Refining a minibinder against an LprI family lysozyme inhibitor

Target, an LprI family protein from Gillisia sp. Hel_I_29 (possibly a single domain): MKKIFLFLSIILCSNTFAQKTELLEQVDFETRKYKDSIIQLNKFSNNLEFVIEKFRINKKMDLEIENDYTTAGMLQATYNAYASYDVLLNKYYKELLHKLNPKDKETLKQAQRNWIKFKDSEMKLNNLVSKDEYSGGGTIQQLFVASRNLELVETRLNEIYEYLNSRIMTDSKY

Starting binder: SLYLEVMLRFFRGMLRAAKDRGVLLSPDGSPDPKNPPESREIYRARRQIRSQLRLEGLDPSELDSLYDDAVEEQR

Predicted structure:
């Protein structure tokens, strides 16, 4: 009995792994195609890596939703994108810190701590207005909450990247 | 905005799920009386996305195309 359940679980995990691999291969293909189109049109710039990183996150989310458009599936795709944007935010936050003199790093650290407090409060408000008494209810309300929370992180990522790429000019190669 | 882009993706998914469940989509957008909760949710979602489009200064052409295409697929 217990061995049969373990065997069935292994088979189900193998099928899920194969489906995830095919999805990731499609994401890689679409991302490469997009990158090639930017290069072909001479729209190449010093922010190409950043643009491609965001494209990949968004394309992966779009394909996950296409493959599972249940409420749970679309929520999971959106949560996955949130996590990916958060990783990307931390990457560029660290790069921005490294650009600052040691005495100035605390200003950025405090700004980020305050943004985290703002984000957490905003997510509470976003969830509050999604309650039936305000929104009228329905499963779509959870999805709109998740989409708004995703935009909060993506917006901050863009702000941090703007400092790094466009506002700090003293370390540029001229 | 990313918020609006994702809302449109959700609406597309919602329309596909409704088709799978046999929910009737009327050409004028009125709810299907045989499927009141699902039809009401589609109507409300479309209205919320339209409101967001208006707030961002965008016309509803993509939203309306998603709905109209779903209606045509029933025929």
């Amino acid at each position: 009995m217990k061995k049969i359940f373990l065997f069935l679980s292994i088979i189900l995990c193998s099928n899920t792994f194969a489906q995830k691999t095919e999805l990731l291969e499609q994401v890689d293909f679409e991302t490469r195609k997009y990158k090639d189109s930017i290069i072909q049109l001479n729209k190449f710039s010093n922010n190409l890596e950043f643009v491609i990183e965001k494209f990949r996150i968004n394309k992966k989310m779009d394909l996950e939703i296409e493959n599972d458009y249940t409420t749970a599936g679309m929520l999971q795709a959106t949560y996955n994108a949130y996590a990916s944007y958060d990783v990307l935010l931390n990457k560029y936050y660290k790069e921005l810190l490294h650009k600052l003199n040691p005495k100035d790093k605390e200003t950025l650290k405090q700004a980020q701590r305050n943004w985290i407090k703002f984000k957490d409060s905003e997510m509470k408000l976003n969830n509050l207005v999604s309650k039936d008494e305000y929104s009228g209810g329905g499963t779509i309300q959870q999805l709109f909450v998740a989409s708004r929370n995703l935009e909060l992180v993506e917006t901050r990522l863009n702000e941090i990247y703007e400092y790094l790429n466009s506002r700090i000019m003293t370390d540029s190669k001229y | 905005s990313l918020y609006l882009e994702v809302m449109l993706r959700f609406f597309r998914g919602m329309l596909r799920a409704a088709k799978d469940r046999g929910v009737l989509l009327s050409p004028d957008g009125s709810p299907d009386p045989k499927n009141p909760p699902e039809s009401r949710e589609i109507y409300r979602a479309r209205r919320q996305i339209r409101s967001q489009l208006r707030l961002e200064g965008l016309d509803p052409s993509e939203l309306d195309s998603l709905y109209d295409d779903a209606v045509e697929e029933q025929r």

The target site was mostly helical, with nonpolar residues such as Met74, Ile140, Leu143 and Phe144, acids such as Asp62 and Glu151, and loops carrying Tyr69 and Gly136 to Gly138. The binder faced it with two helices, the first including positions 2 to 20 and the second 41 to 49. All structures and binding changes here were computed, not measured. Below, substituted residues are the binder's, and the partners they touch are the target's.

1. The first round changed methionine 7 to leucine and glutamate 41 to aspartate. Met7 had touched Phe144, while Glu41 lay against Gly138 and hydrogen-bonded to Thr139. The variant ranked higher and became the running best. Leu7 kept its contact, and Asp41 still bonded to Thr139 while meeting Ile140. The shorter acid may have fitted better, though neither substitution was tested alone.

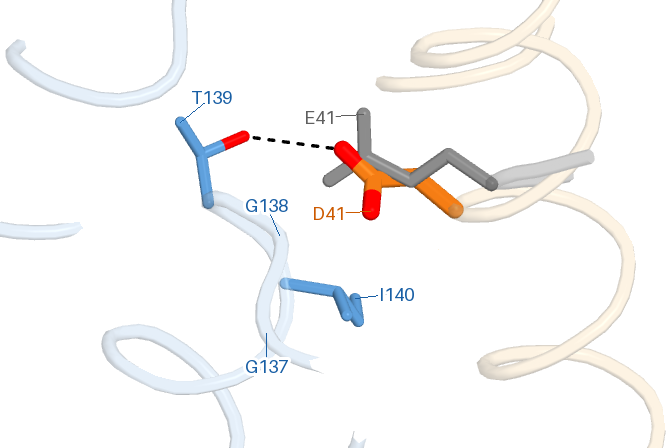
Glutamate 41 to aspartate near Thr139 and Ile140, with the old side chain gray, the new one orange and target residues blue. In every panel, a dashed line is a polar contact in that particular model; the text counts only contacts that most of the models share.

2. Next came leucine 2 to asparagine, arginine 9 to phenylalanine, phenylalanine 10 to tryptophan and alanine 17 to glutamate. Leu2 had contacted Tyr85, Leu150 and Glu154; Arg9, Asp62; Phe10, Ile65, Met74, Thr78 and Leu143; and Ala17, Tyr69. Predicted binding was far weaker. Asn2 traded Tyr85 and Leu150 for hydrogen bonds, Phe9 lost a salt bridge, Trp10 bonded to Thr78 and Glu17 only grazed Tyr69. The polar gains perhaps could not replace nonpolar packing.

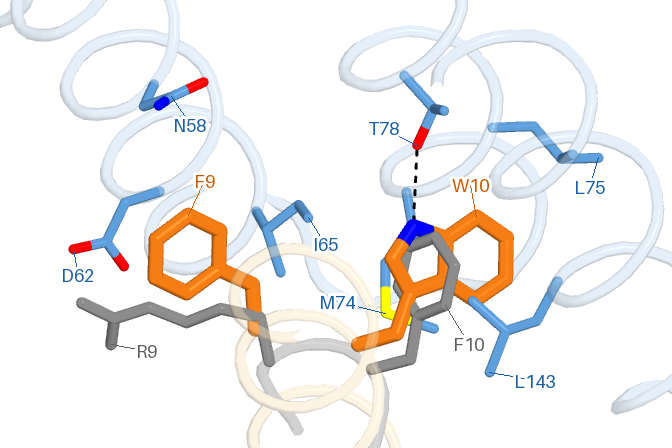
Phenylalanine 10 to tryptophan and arginine 9 to phenylalanine, with Asp62, Met74 and Thr78.

3. This round combined phenylalanine 10 to asparagine, arginine 16 to glycine, aspartate 20 to phenylalanine and arginine 44 to lysine. Phe10 had occupied the Met74 patch, Arg16 and Asp20 touched Tyr69, and Arg44 bonded to the Ser135 backbone. It ranked far lower, with no reliable placement on the target. An amide on a nonpolar patch and a helix-loosening glycine were plausible causes.

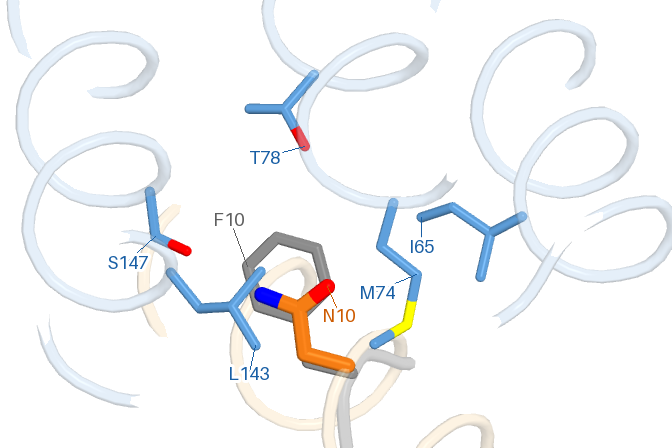
Phenylalanine 10 to asparagine, overlaid on the earlier pose beside Ile65, Met74 and Leu143.

4. Valine 6 to threonine was paired with alanine 45 to leucine. Val6 had touched Met61 and Ser147, and Ala45 touched Ile140. The modelled interaction got stronger, and both were carried forward. Thr6 retained only Ser147, while Leu45 stayed on Ile140, possibly covering that nonpolar side chain more fully.

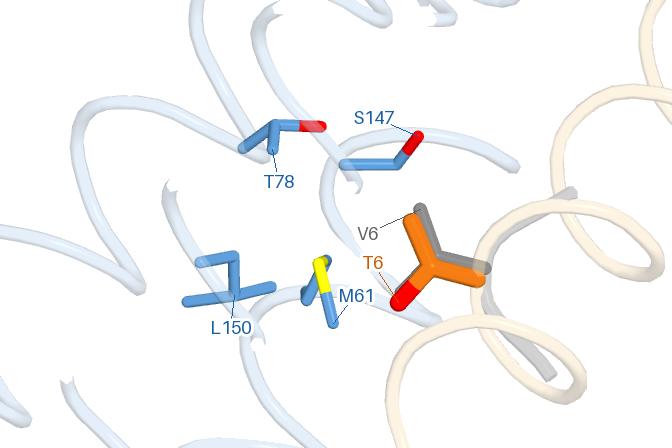
Valine 6 to threonine near Met61 and Ser147.

5. The substitutions were phenylalanine 10 to tyrosine, alanine 17 to arginine, leucine 45 to phenylalanine and glutamine 48 to lysine, at positions touching the Met74 patch, Tyr69, Ile140 and Phe144 respectively. The ranking barely moved, so none was kept. Tyr10 bonded to Thr78, Arg17 bonded to Thr71 and the Tyr69 backbone, Phe45 added Leu143 and Phe144, and Lys48 stayed on Phe144. Binder Met14 left Ile140, so gains and losses may have cancelled.

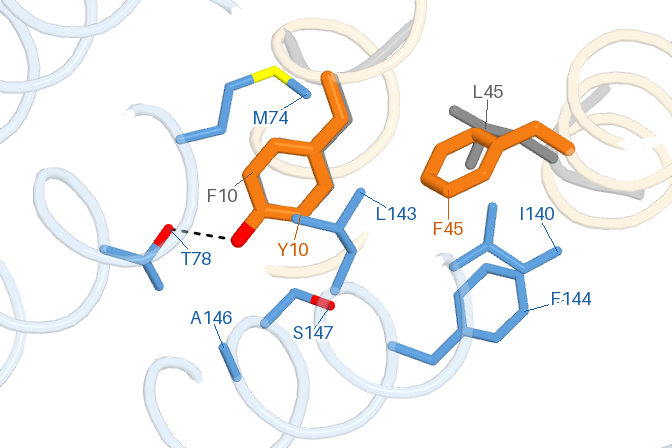
Phenylalanine 10 to tyrosine and leucine 45 to phenylalanine, with Thr78, Ile140 and Phe144.

6. Arginine 9 to lysine came with arginine 40 to glutamine. Arg9 had formed a salt bridge with Asp62, and Arg40 had bonded to the Gly136 backbone. Predicted binding was essentially unchanged, and the running best stood. Lys9 preserved the salt bridge, while Gln40 made no lasting contact, suggesting that the backbone bond mattered little.

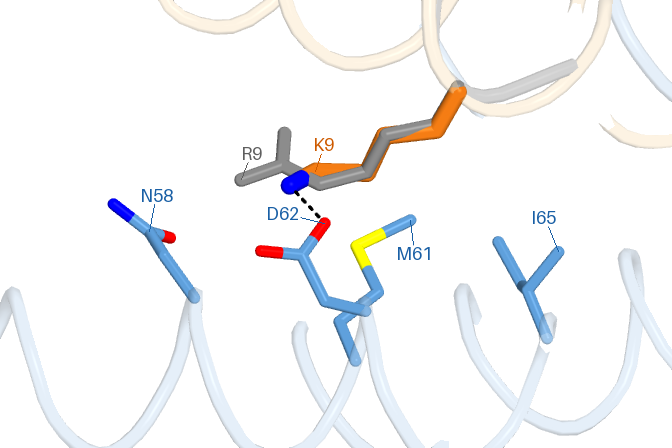
Arginine 9 to lysine beside Met61, Asp62 and Ile65.

7. Leucine 2 to phenylalanine and arginine 9 to glutamine altered the residues facing Tyr85 and Leu150, and Asp62, respectively. The variant was predicted to bind far more weakly and was dropped. Phe2 kept its packing and added Asn58, but neither it nor binder Tyr3 made the earlier backbone bonds to Glu151. Gln9 lost the salt bridge. The bulky ring may have displaced the start of the helix.

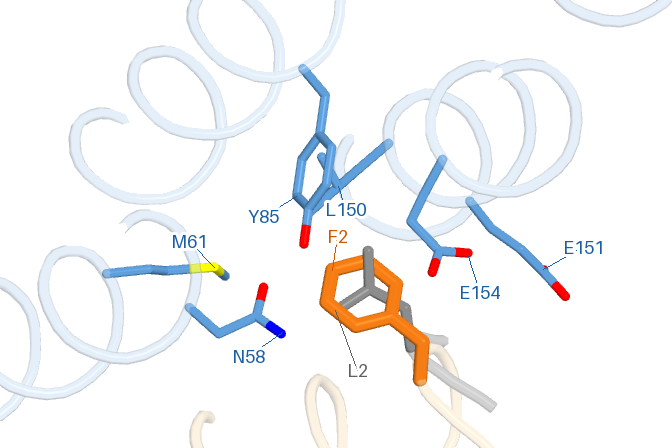
Leucine 2 to phenylalanine among Tyr85, Leu150 and Glu151.

8. This round tried tyrosine 3 to glutamate, arginine 9 to asparagine, phenylalanine 10 to methionine and aspartate 41 to tryptophan. Tyr3 had lain along Ser147, Arg148 and Glu151, while the others met Asp62, the Met74 patch and Ile140 respectively. It ranked far below the running best, and its position on the target was uncertain. Repulsion between Glu3 and target Glu151 was one possible contributor.

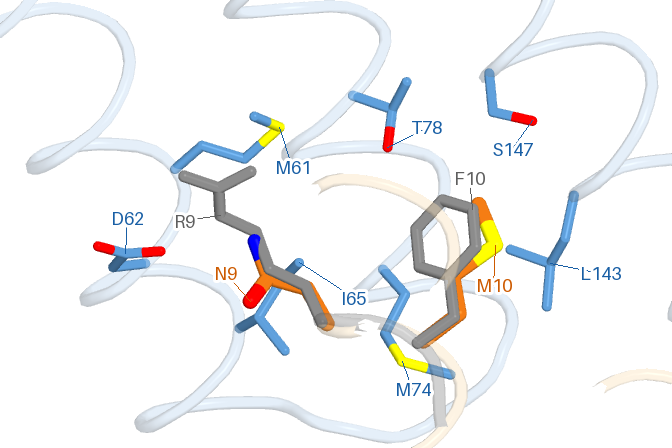
Phenylalanine 10 to methionine and arginine 9 to asparagine, overlaid on the earlier pose near Asp62 and Met74.

9. Leucine 2 to glutamate accompanied arginine 44 to lysine. Leu2 had rested on Tyr85 and Leu150, and Arg44 bonded to the Ser135 and Gly137 backbone. The pair was predicted to weaken binding and was discarded. Lys44 kept those bonds. Glu2 found a salt bridge to Lys54 but lost its nonpolar partners and sat near the like-charged Glu154, making it the likelier cause.

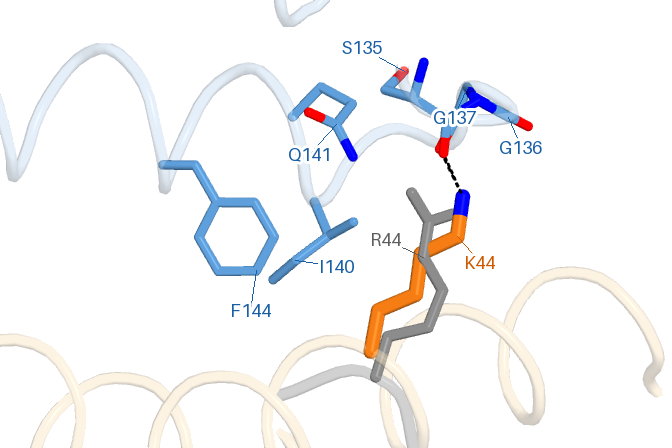
Arginine 44 to lysine beside Ser135, Gly137 and Ile140.

10. Arginine 9 to valine and arginine 44 to proline replaced the partners of Asp62 and of the Ser135 and Gly137 backbone. The variant ranked about level and was not adopted. Val9 touched Ile65 and Pro44 touched Ile140. Neither the salt bridge nor the backbone bonds seemed essential, although new hydrogen bonds from binder Ser1 and Asp41 may have compensated.

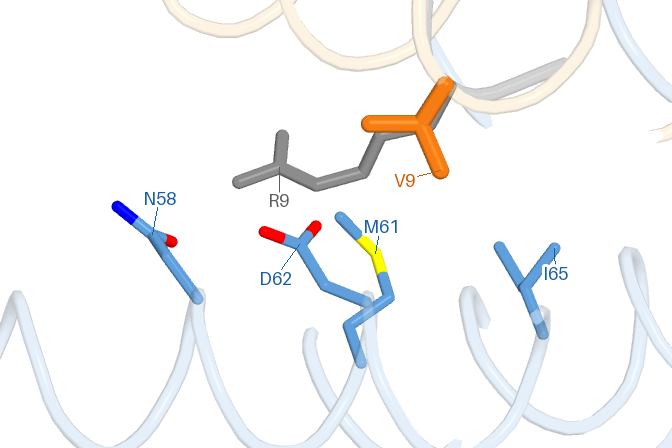
Arginine 9 to valine near Asp62 and Ile65.

11. Tyrosine 3 to threonine was tested with aspartate 20 to leucine. Tyr3 had covered Ser147, Arg148 and Glu151, and Asp20 had hydrogen-bonded to Tyr69. The modelled interaction got weaker, leaving the running best in place. Thr3 only bonded to Glu151, and Leu20 touched Tyr69 without a hydrogen bond. Either the missing ring or the missing bond could have been responsible.

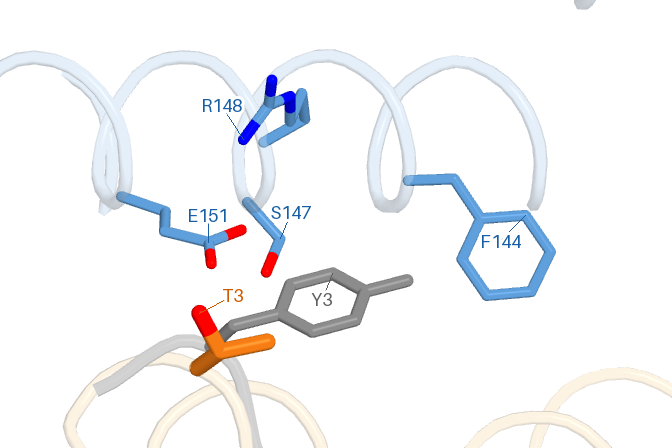
Tyrosine 3 to threonine beside Ser147, Arg148 and Glu151.

12. Leucine 2 to glycine, aspartate 20 to glutamate, arginine 40 to glutamine and glutamine 48 to lysine changed residues touching Tyr85 and Leu150, Tyr69, Gly136 and Phe144 respectively. The combination ranked lower and was set aside. Glu20 and Lys48 kept their contacts, Gln40 had none, and Gly2 merely brushed Glu154. Losing the leucine side chain probably contributed.

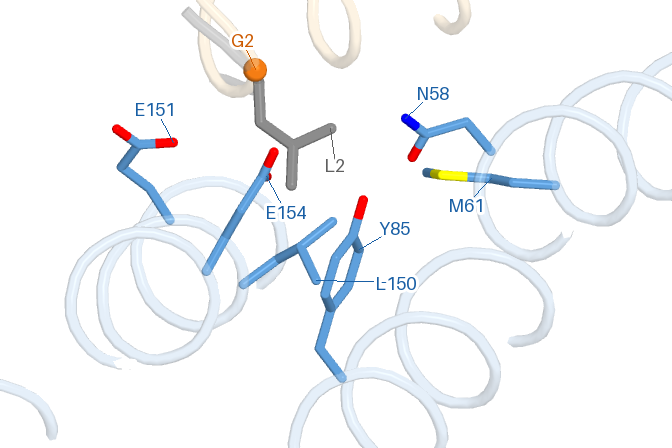
Leucine 2 to glycine near Tyr85, Leu150 and Glu154.

13. Next were leucine 2 to isoleucine, leucine 7 to tyrosine, phenylalanine 10 to valine and arginine 44 to glutamine. The old residues had met Tyr85 and Leu150, Phe144, the Met74 patch and the Ser135 and Gly137 backbone respectively. Predicted binding fell sharply, and the variant was rejected. With no trustworthy model of the complex, contacts could not explain why.

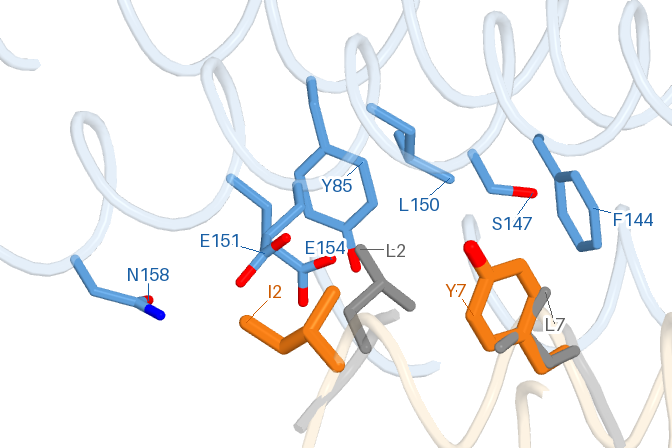
Leucine 2 to isoleucine and leucine 7 to tyrosine, with Tyr85, Phe144 and Leu150.

14. This round made arginine 9 to lysine, phenylalanine 10 to isoleucine, arginine 47 to glutamine and glutamine 48 to glutamate. Arg9 had paired with Asp62, Phe10 covered the Met74 patch, Arg47 had no stable partner and Gln48 touched Phe144. The variant was predicted to bind more tightly and became the running best. Lys9 and Glu48 kept those partners, Gln47 stayed free, and Ile10 touched just Met74 and Leu143. Binder Ser1 and Asp41 regained bonds to Glu151 and Thr139, so the helices may have seated better.

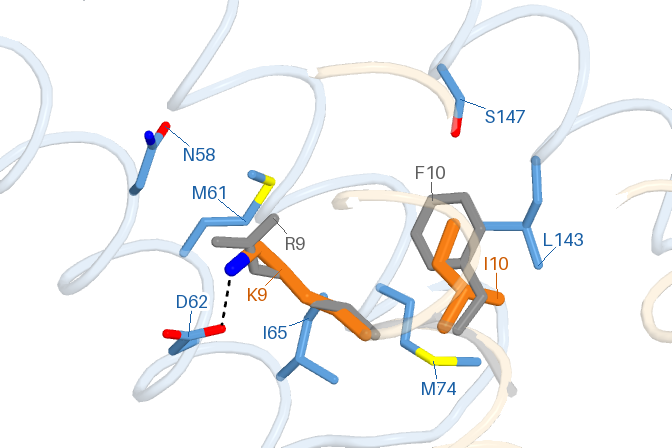
Arginine 9 to lysine and phenylalanine 10 to isoleucine, with Asp62, Met74 and Leu143.

15. Aspartate 20 to glutamate and leucine 45 to phenylalanine enlarged the residues on Tyr69 and Ile140. The result ranked lower and was not kept. Glu20 held its hydrogen bond, but Phe45 moved to Leu143 and Phe144, and binder Leu2 lost Tyr85 and Leu150. The added bulk may have tilted the binder.

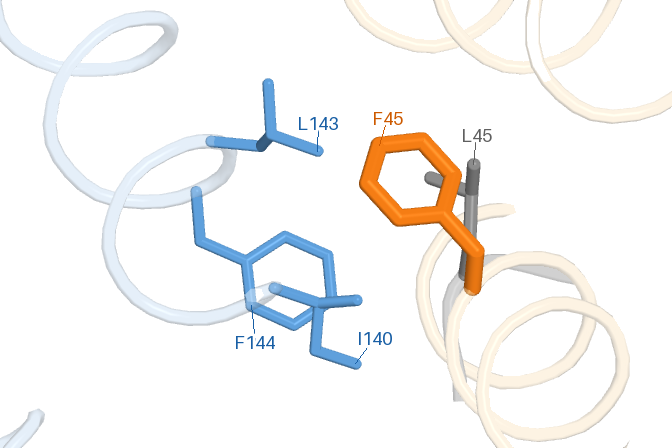
Leucine 45 to phenylalanine among Ile140, Leu143 and Phe144.

16. Tyrosine 3 to tryptophan joined leucine 7 to phenylalanine. Tyr3 had spanned Ser147, Arg148 and Glu151, and Leu7 touched Phe144. The modelled interaction got much weaker, and both were dropped. Trp3 lost Ser147 and the backbone bond to Glu151, Phe7 reached Ser147, and binder Leu2 again left Tyr85 and Leu150. The larger rings possibly pried this end of the helix away.

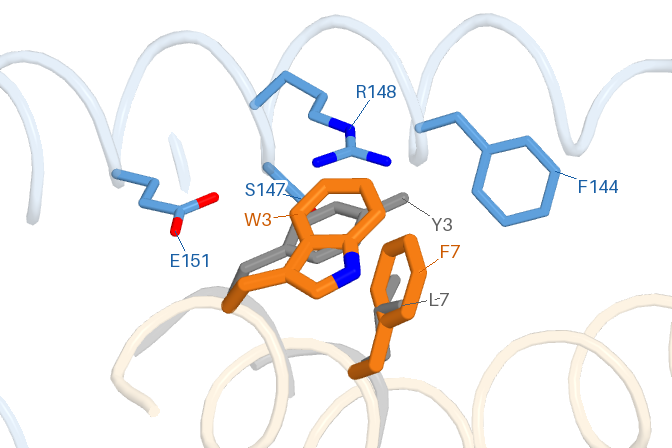
Tyrosine 3 to tryptophan and leucine 7 to phenylalanine, with Phe144, Ser147 and Glu151.

17. Lysine 9 to arginine was combined with glycine 13 to lysine. Lys9 had paired with Asp62, while Gly13 scarcely reached Tyr69 and Met74. The variant ranked lower and was discarded. Arg9 kept the salt bridge and Lys13 added one to Glu66, but binder Asp20 lost its packing on Tyr69. Since arginine and lysine had seemed interchangeable in round 6, crowding at position 13 was the likelier explanation.

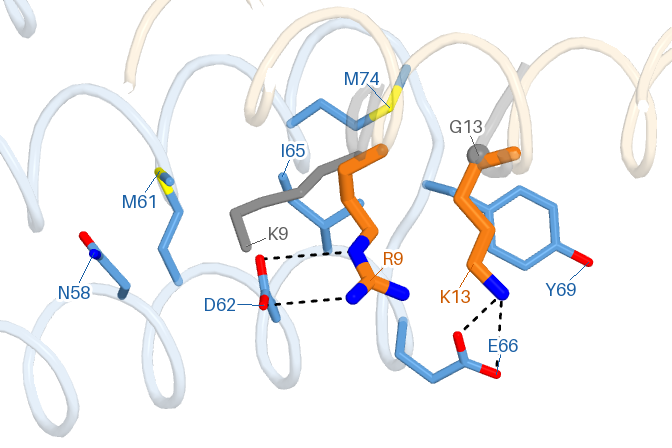
Lysine 9 to arginine and glycine 13 to lysine, with Asp62, Glu66 and Tyr69.

The best design came from round 14 and included the substitutions of rounds 1 and 4. It ranked far higher than the start, with a confidently predicted interface.

Final binder: SLYLETLLKIFRGMLRAAKDRGVLLSPDGSPDPKNPPESRDIYRLRQEIRSQLRLEGLDPSELDSLYDDAVEEQR

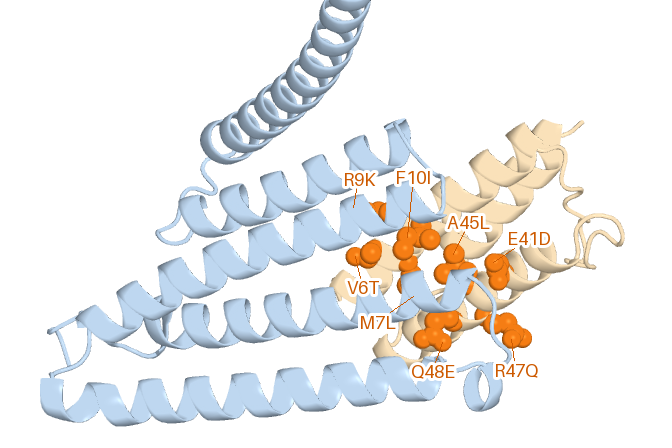
The final complex, with the target pale blue, the binder pale orange and side chains differing from the start as orange spheres.

Because substitutions always came in groups, single-position preferences remain inferences. The predictions favor binder Leu2 against target Tyr85 and Leu150, and binder Tyr3 along target Ser147, Arg148 and Glu151; every variant replacing either ranked lower. They favor medium-sized nonpolar side chains in the middle: binder Leu7 on target Phe144, Ile10 on target Met74 and Leu143, and Met14 and Leu45 on target Ile140. Position 10 also accommodated phenylalanine or tyrosine.

Short acids suit binder positions 20 and 41, bonding to target Tyr69 and Thr139. A positive charge at binder position 9 complements target Asp62 but appears optional, as does the binder's Arg44. The predictions argue against polar residues at binder position 2, larger rings at 2, 3 and 7, and a long side chain at 13, even when these add contacts.